Fitting a nanobody to a Vibrio cupin protein

The site on this cupin domain-containing protein from Vibrio posed a problem of mixed chemistry. Its strands and loops set hydrophobic side chains among charged and polar groups, so a binder had to cover greasy surface without burying polar atoms that lacked partners. The structures and binding effects described here were all computed, not measured.

Target sequence: MNLFYEADNHPWEYLGNGLKRKVVSLTKDLMAVHLCFDKGAVGAVYDHTVQEQIGYVVKGSFEVEVDGNKQILNAGDAFMAHRHLEKGAKSLEHDSVLLDLVNPH

Starting nanobody (VHH): QVQLQESGGGLVQAGGSLRLSCAASGTTFEFYEMGWYRQAPGKERELVAGISIVGSTYYADSVKSRFTISRDNAKNTVYLQMNSLKPEDTAVYYCAAIAVSSFPFYYWGQGTQVTVSS

Folding the sequences together gives this model.
């Protein structure tokens, strides 16, 4: 049972398209992920199966769009998306990082 | 990079059964949601069944009660048991592995043909 996350013990998983992730924690009801973007890399969701989530900016900055509303988010800022909302993010700085809090169901 | 290889497709008569398998490599499989999608000629790729990281399952209405998705994390494999097959189930079936986050990243297999004759 891992009660603590020690970032240096977890290598990045490279996904492609300028994205990489680390799974911070996974329980039955909660998943936390670090998602790291190259500068200018884009994440987008158009699929209605995505669950409710919170994205918190750990480092760097993002242009985030949720349900047609755009905003620049910096370290310490966050967005929330209900299920079935379209959303996208574009990294504005090298190695910008989100902490993603998602339902694993 | 995640690589996915489907198997188990083929030709079957209506009312028959098939079991599809998808073997994953290059991944920490237990941290991936897995799914089966299908695409018939001239149609969009559609969700058939999915299984979450924690084992929750979901199905398209058109296959509910006939198809069963399962996963074996020790073998890095996801399965689709297809019973009571109908000609309208004819399609190329694709395995998907989803790296879960606020912006999920999808990996796709090359697909396996399922043909259901009347």
């Amino acid at each position: 049972m891992n009660l603590f996350y020690e970032a240096d013990n977890h290598p990045w998983e490279y996904l492609g398209n300028g994205l990489k992730r680390k799974v911070v924690s996974l329980t039955k009801d909660l998943m936390a992920v670090h998602l790291c973007f190259d500068k200018g890399a884009v994440g987008a969701v158009y699929d209605h199966t995505v669950q409710e989530q919170i994205g918190y900016v750990v480092k760097g900055s993002f242009e985030v769009e949720v349900d047609g509303n755009k905003q620049i988010l910096n370290a310490g800022d966050a967005f929330m998306a209900h299920r079935h909302l379209e959303k996208g993010a574009k990294s504005l700085e090298h190695d910008s990082v989100l902490l993603d809090l998602v339902n694993p169901h | 990079q995640v690589q996915l290889q489907e198997s188990g497709g083929g030709l079957v008569q209506a009312g028959g059964s098939l079991r599809l398998s998808c073997a994953a490599s290059g991944t920490t499989f237990e941290f991936y949601e897995m799914g089966w999608y299908r695409q018939a000629p001239g149609k969009e790729r559609e969700l058939v069944a999915g299984i979450s990281i924690v084992g929750s399952t979901y199905y398209a209405d058109s296959v509910k009660s006939r198809f069963t998705i399962s996963r074996d994390n020790a073998k890095n494999t996801v399965y689709l048991q297809m019973n009571s097959l109908k000609p309208e189930d004819t399609a190329v079936y694709y395995c998907a592995a989803i790296a879960v986050s606020s912006f999920p990243f999808y990996y796709w297999g090359q697909g396996t043909q399922v043909t259901v004759s009347s």

Residues are numbered sequentially along each chain, not by an antibody scheme. Each variant was made from, and compared with, the best design so far, called the parent.

Variant 1. With Thr28→Asn in CDR1, predicted binding held steady. Neither side chain made lasting contact with the target, so exchanging one small polar group for another probably had little to act on. The parent was kept.

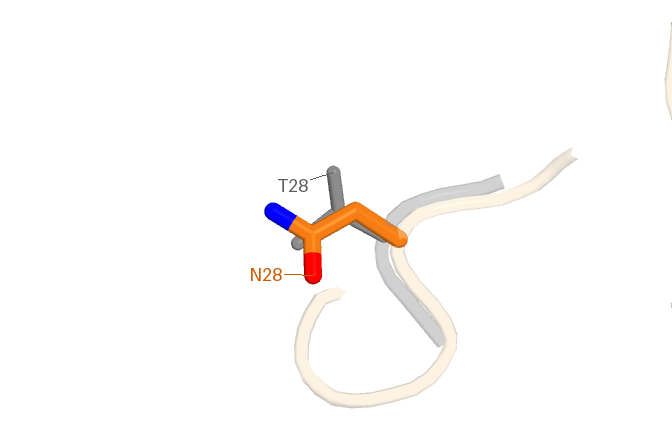
Thr28→Asn, with the old side chain gray and the new one orange; target residues, blue in these close-ups, are too distant to appear here. In every panel, a dashed line is a polar contact in that particular model; some don't hold up in repeat predictions, and the text doesn't count them.

Variant 2. After Glu30→His in CDR1, computed affinity stayed about the same. Both residues only grazed the target's Leu26, suggesting that the negative charge mattered little at this edge. Glu30 stayed.

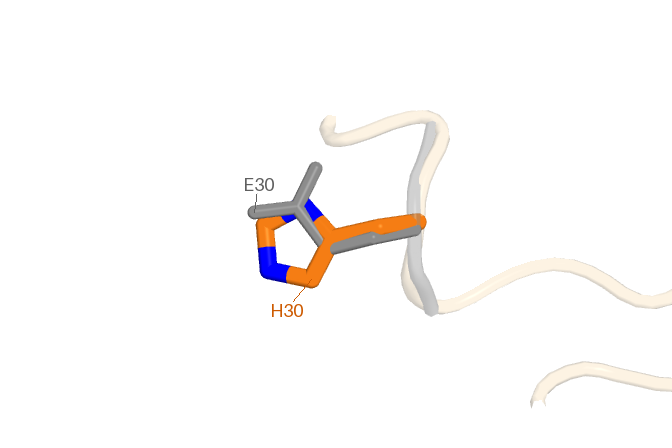
Glu30→His, with no target residue near enough to draw.

Variant 3. Ile53→Val in CDR2 was predicted to enhance affinity. Isoleucine had rested against the target's Leu26 and Met31, whereas valine kept Leu26 and met Pro104 in place of Met31. One carbon smaller but still branched and hydrophobic, valine may have fitted this nonpolar patch more comfortably. This variant became the parent.

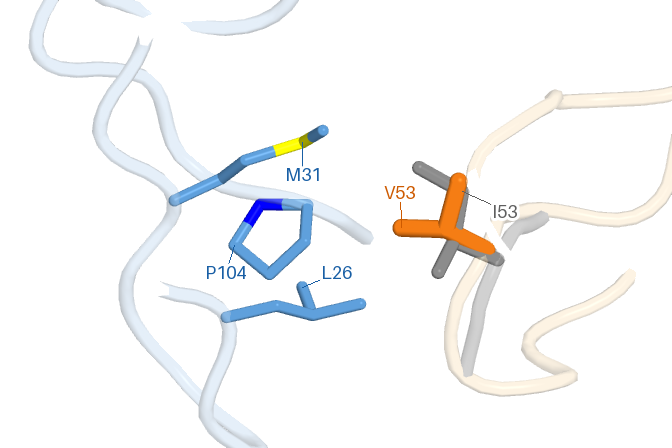
Ile53→Val beside target residues Leu26, Met31 and Pro104.

Variant 4. With Ala99→Tyr in CDR3, modelled binding weakened sharply. Alanine's methyl group had nestled against the target's Leu15 and Arg21, and with tyrosine the complex could not be modelled reliably. Crowding by the large ring was a plausible cause, though there were no dependable contacts to confirm it. Ala99 was retained.

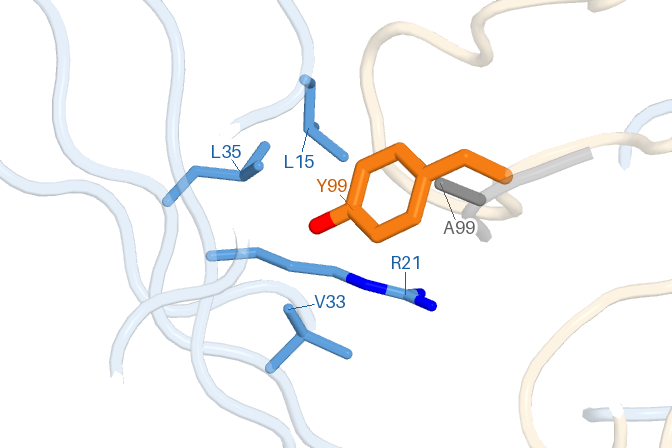
Ala99→Tyr with target residues Leu15, Arg21, Val33 and Leu35.

Variant 5. As a result of Tyr32→Leu in CDR1, predicted affinity decreased. Tyrosine had both lain against the target's Glu13 and hydrogen-bonded to it, while leucine, with no donor to offer a carboxylate, made no lasting contact. The binder's Thr27 picked up a bond to Glu13, but its Ala99 lost touch with target Leu15. The substitution was dropped.

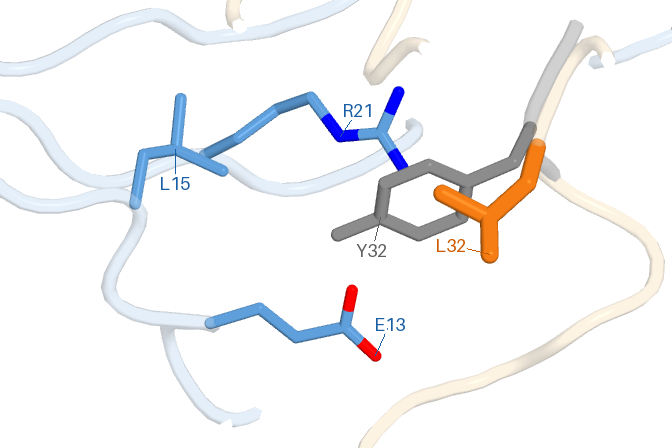
Tyr32→Leu with target residues Glu13, Leu15 and Arg21.

Variant 6. Tyr32→Ser was predicted to lower affinity. Serine lost the hold on the target's Glu13 and merely brushed its Arg21, while the binder's Thr27 and Ala99 changed as they had with leucine. A hydroxyl alone was apparently insufficient without the ring to carry it out to Glu13. Tyr32 remained.

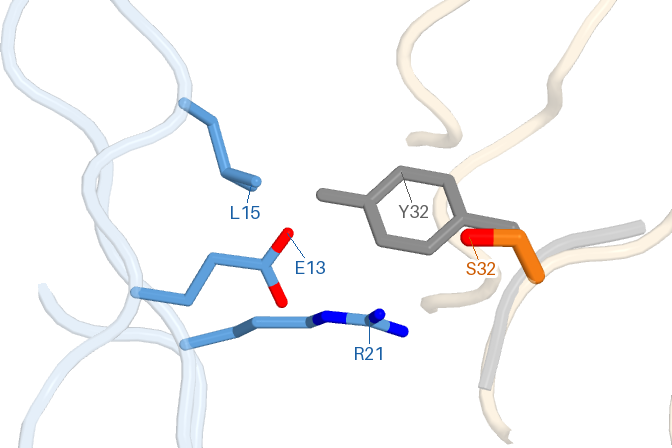
Tyr32→Ser with target residues Glu13, Leu15 and Arg21.

Variant 7. With Val54→Thr in CDR2 and Val100→Leu in CDR3, computed binding weakened. Threonine kept valine's contacts with the target's Lys28 and Pro104 but lost His105, against which the binder's Ser56 also stopped packing. Leu100 preserved the backbone hydrogen bond to target Arg21 and the contact with Met31. The looser fit around His105 may have mattered, but neither substitution was tested alone, and neither was kept.

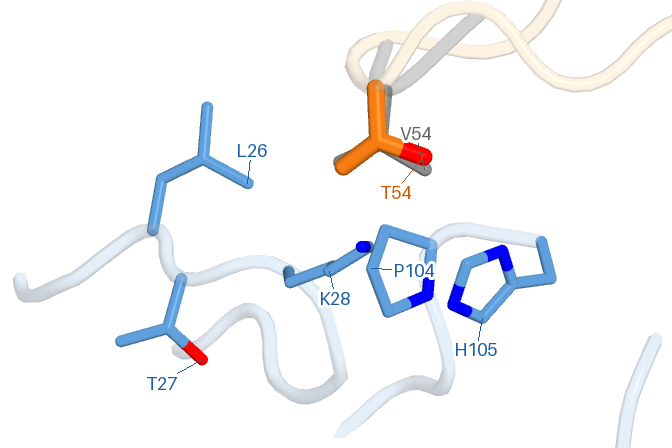
Val54→Thr among target residues Leu26, Lys28, Pro104 and His105.

Variant 8. As a result of Ser101→Trp and Tyr107→Glu in CDR3, predicted affinity fell steeply. Serine had touched the target's Leu35, while tryptophan spread on to Val45, Phe79, Leu98 and their neighbors, and hydrogen-bonded to Ala44 and Asp100. However, the nanobody shifted. Its Val100 lost target Arg21 and Met31, its Ser56 lost the bond to target His105, and Glu107 lacked tyrosine's bond to the target's Leu15 backbone. The new contacts apparently could not repay those losses, and the pair was discarded.

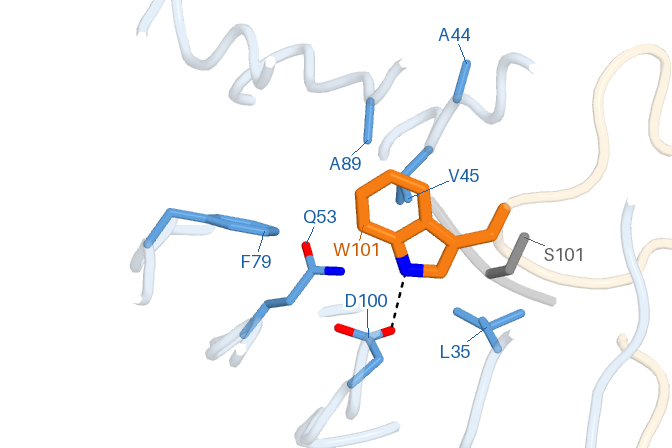
Ser101→Trp, with the old binder laid onto the new pose, near target residues Leu35, Ala44, Val45, Phe79 and Asp100.

Variant 9. The pairing of Val53→Ile in CDR2 and Ser101→Ala in CDR3 was predicted to lower affinity greatly. Ile53 returned from the target's Pro104 to Met31, undoing the earlier gain. Ala101 kept target Leu35 and added a backbone bond to Gln53, while the binder's Tyr106 gained target His48 and its Ala99 lost target Arg21. The size of the drop hinted that removing serine's hydroxyl also cost something, though the contacts did not explain it. The parent stood.

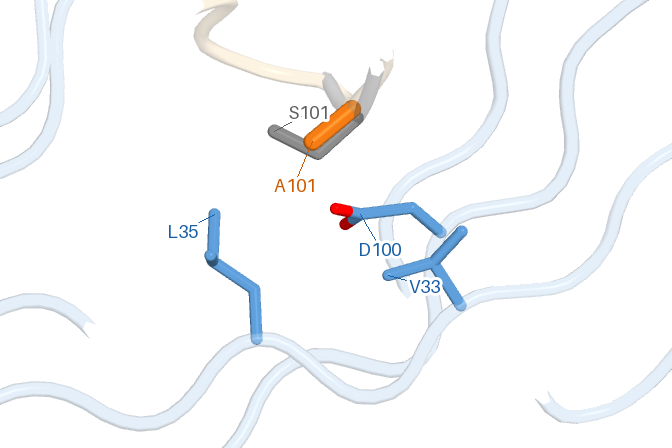
Ser101→Ala with target residues Val33, Leu35 and Asp100.

Variant 10. With Thr28→Asn and Glu33→Arg in CDR1, modelled binding improved. Neither old residue had a lasting contact. Asn28 now skimmed the target's Glu13, and Arg33 lightly touched its Asp47, Thr49 and His105. Since Asn28 alone had been neutral in the starting design, arginine was the likelier contributor, perhaps because a positive charge suited the neighborhood of Asp47 better than a negative one. Both were carried forward in the new parent.

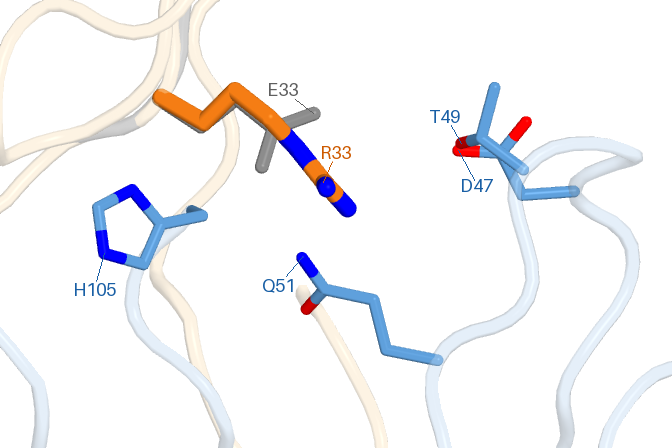
Glu33→Arg with target residues Asp47, Thr49, Gln51 and His105.

Variant 11. After Glu30→Arg in CDR1, predicted affinity held. Neither residue engaged the target steadily, so this charge reversal probably had no partner near enough to matter. Glu30 was kept.

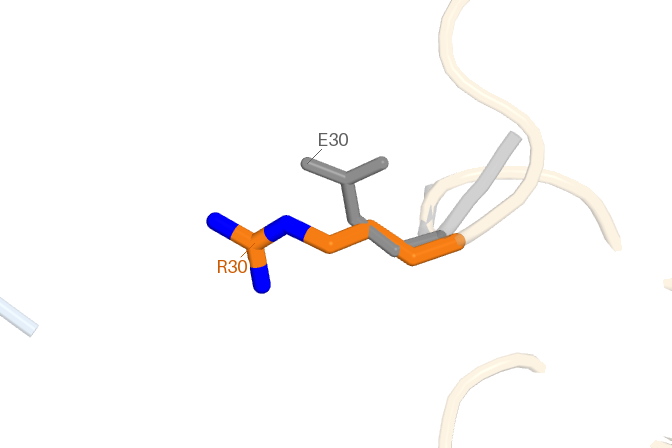
Glu30→Arg, with no target residue within drawing range.

Variant 12. Asn28→His in CDR1 was computed to preserve affinity. Like asparagine, histidine only grazed the target's Glu13, and the ring seemed to add nothing useful. The parent was unchanged.

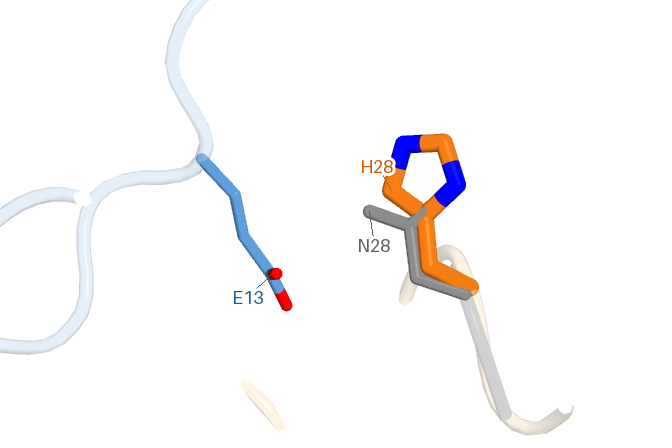
Asn28→His near target residue Glu13.

Variant 13. With Phe105→Arg in CDR3, predicted binding held steady. Phenylalanine had covered the target's Leu15, Gly16, Asn17 and Leu19. Arginine lay against Leu15 and Asn17 and hydrogen-bonded to the backbone of Leu15 and Gly16, while the binder's Ala99 and Tyr107 lost some packing. Polar gains may have balanced the lost nonpolar contact, and the substitution was not adopted.

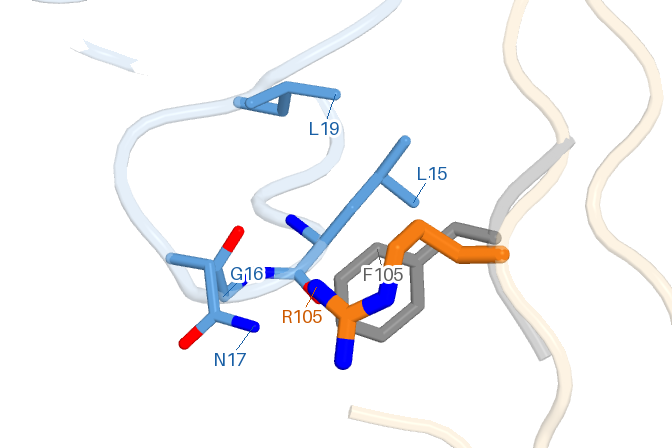
Phe105→Arg with target residues Leu15, Gly16, Asn17 and Leu19.

Variant 14. As a result of Ala99→Val and Tyr106→Leu in CDR3, computed affinity decreased. Val99 still touched the target's Leu15 and Arg21. Leu106 stayed against target Asp47 but lost tyrosine's hydrogen bond to it and the contact with Tyr46. The binder's Phe103 and Phe105 also gave up some packing, though its Arg33 gained a bond to the target's His105 backbone. Either extra bulk at 99 or the missing hydroxyl at 106 could have been responsible, and both substitutions were set aside.

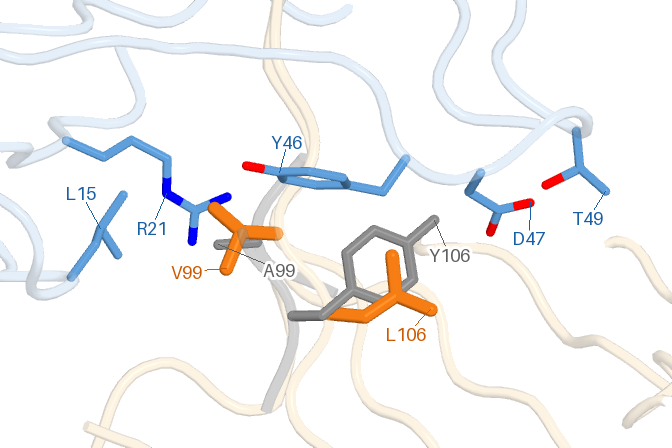
Ala99→Val and Tyr106→Leu with target residues Leu15, Arg21, Tyr46 and Asp47.

Variant 15. Asn28→Ile in CDR1 with Phe105→Glu in CDR3 was predicted to preserve affinity. Ile28 brushed the target's Glu13, as asparagine had. Glu105 kept phenylalanine's contacts with target Leu15 and Leu19, gave up Gly16 and hydrogen-bonded to Asn17. This again suggested that the ring was dispensable, although the two effects could not be separated. Neither was carried forward.

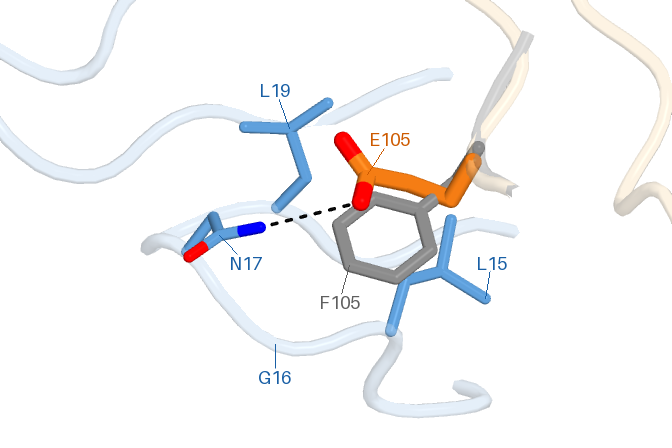
Phe105→Glu with target residues Leu15, Gly16, Asn17 and Leu19.

Variant 16. With Tyr107→Phe in CDR3, modelled binding was about unchanged. The ring still rested on the target's Leu15, but the hydrogen bond to that residue's backbone disappeared with the hydroxyl. That bond was probably worth little more than the bonds to water it replaced. Tyr107 stayed.

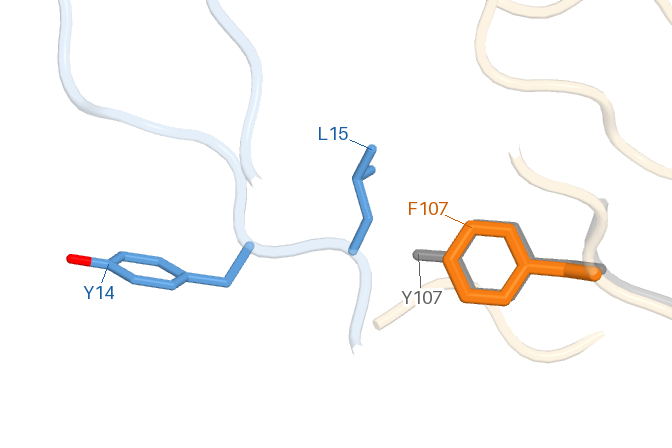
Tyr107→Phe with target residues Tyr14 and Leu15.

Variant 17. As a result of Phe105→Gln in CDR3, predicted affinity increased. Glutamine kept the target's Leu15 and Leu19, gave up Gly16 and replaced packing against Asn17 with a hydrogen bond. The binder's Asn28 also bonded to target Glu13 and its Val54 reached target Leu26, while its Ala99 and Tyr107 lost some packing. Glutamate had made the same local contacts without a gain, so the neutral amide may have been cheaper to strip of water, although that variant also carried Ile28. Gln105 was kept.

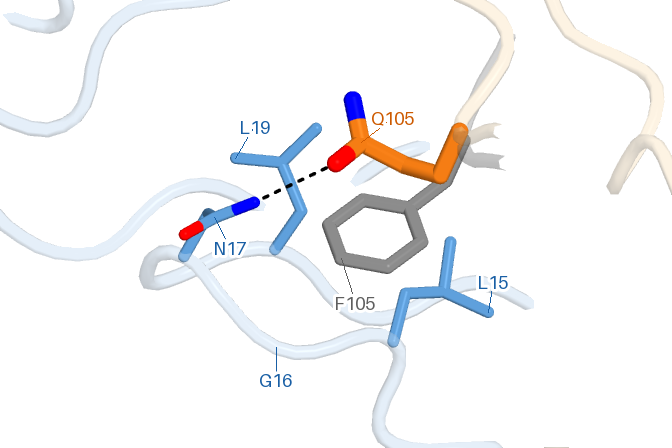
Phe105→Gln with target residues Leu15, Gly16, Asn17 and Leu19.

Variant 17 was the best design overall, combining Thr28→Asn, Glu33→Arg, Ile53→Val and Phe105→Gln. Its interface was modelled with confidence, and it was predicted to bind far better than the starting nanobody.

Final sequence: QVQLQESGGGLVQAGGSLRLSCAASGTNFEFYRMGWYRQAPGKERELVAGISVVGSTYYADSVKSRFTISRDNAKNTVYLQMNSLKPEDTAVYYCAAIAVSSFPQYYWGQGTQVTVSS

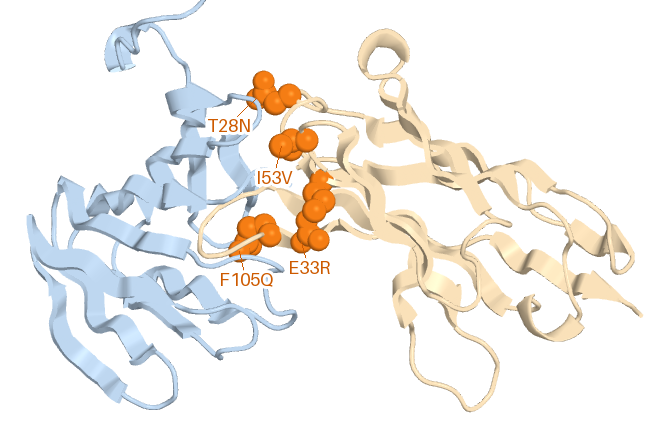
The final complex, with the target pale blue, the binder pale orange and the side chains that differ from the start as orange spheres.

The predictions favored a binder that kept its CDR3 seated on the target's strands. There, the binder's Phe103 lay among target Leu35, Phe79 and Leu98, its Ser102 bonded to target Lys87 and Asp100, and the backbones of its Phe31 and Val100 held target Arg21. Of these binder residues, only Val100 was ever varied, so their importance was inferred from the structures.

Around that core, the predictions favored tyrosine at binder position 32 to reach target Glu13, compact valine at 53 against target Leu26 and Pro104, and neutral glutamine at 105 to pair with target Asn17. Less certainly, they favored arginine at 33 near target Asp47, and keeping the binder's Val54, Ser101 and Tyr106. Binder positions 28 and 30 tolerated varied chemistry, and 107 accepted either tyrosine or phenylalanine. The changes to avoid were a bulky side chain at 99, loss of the tyrosine at 32, and combinations that added contacts at the price of shifting the nanobody off its existing hydrogen bonds.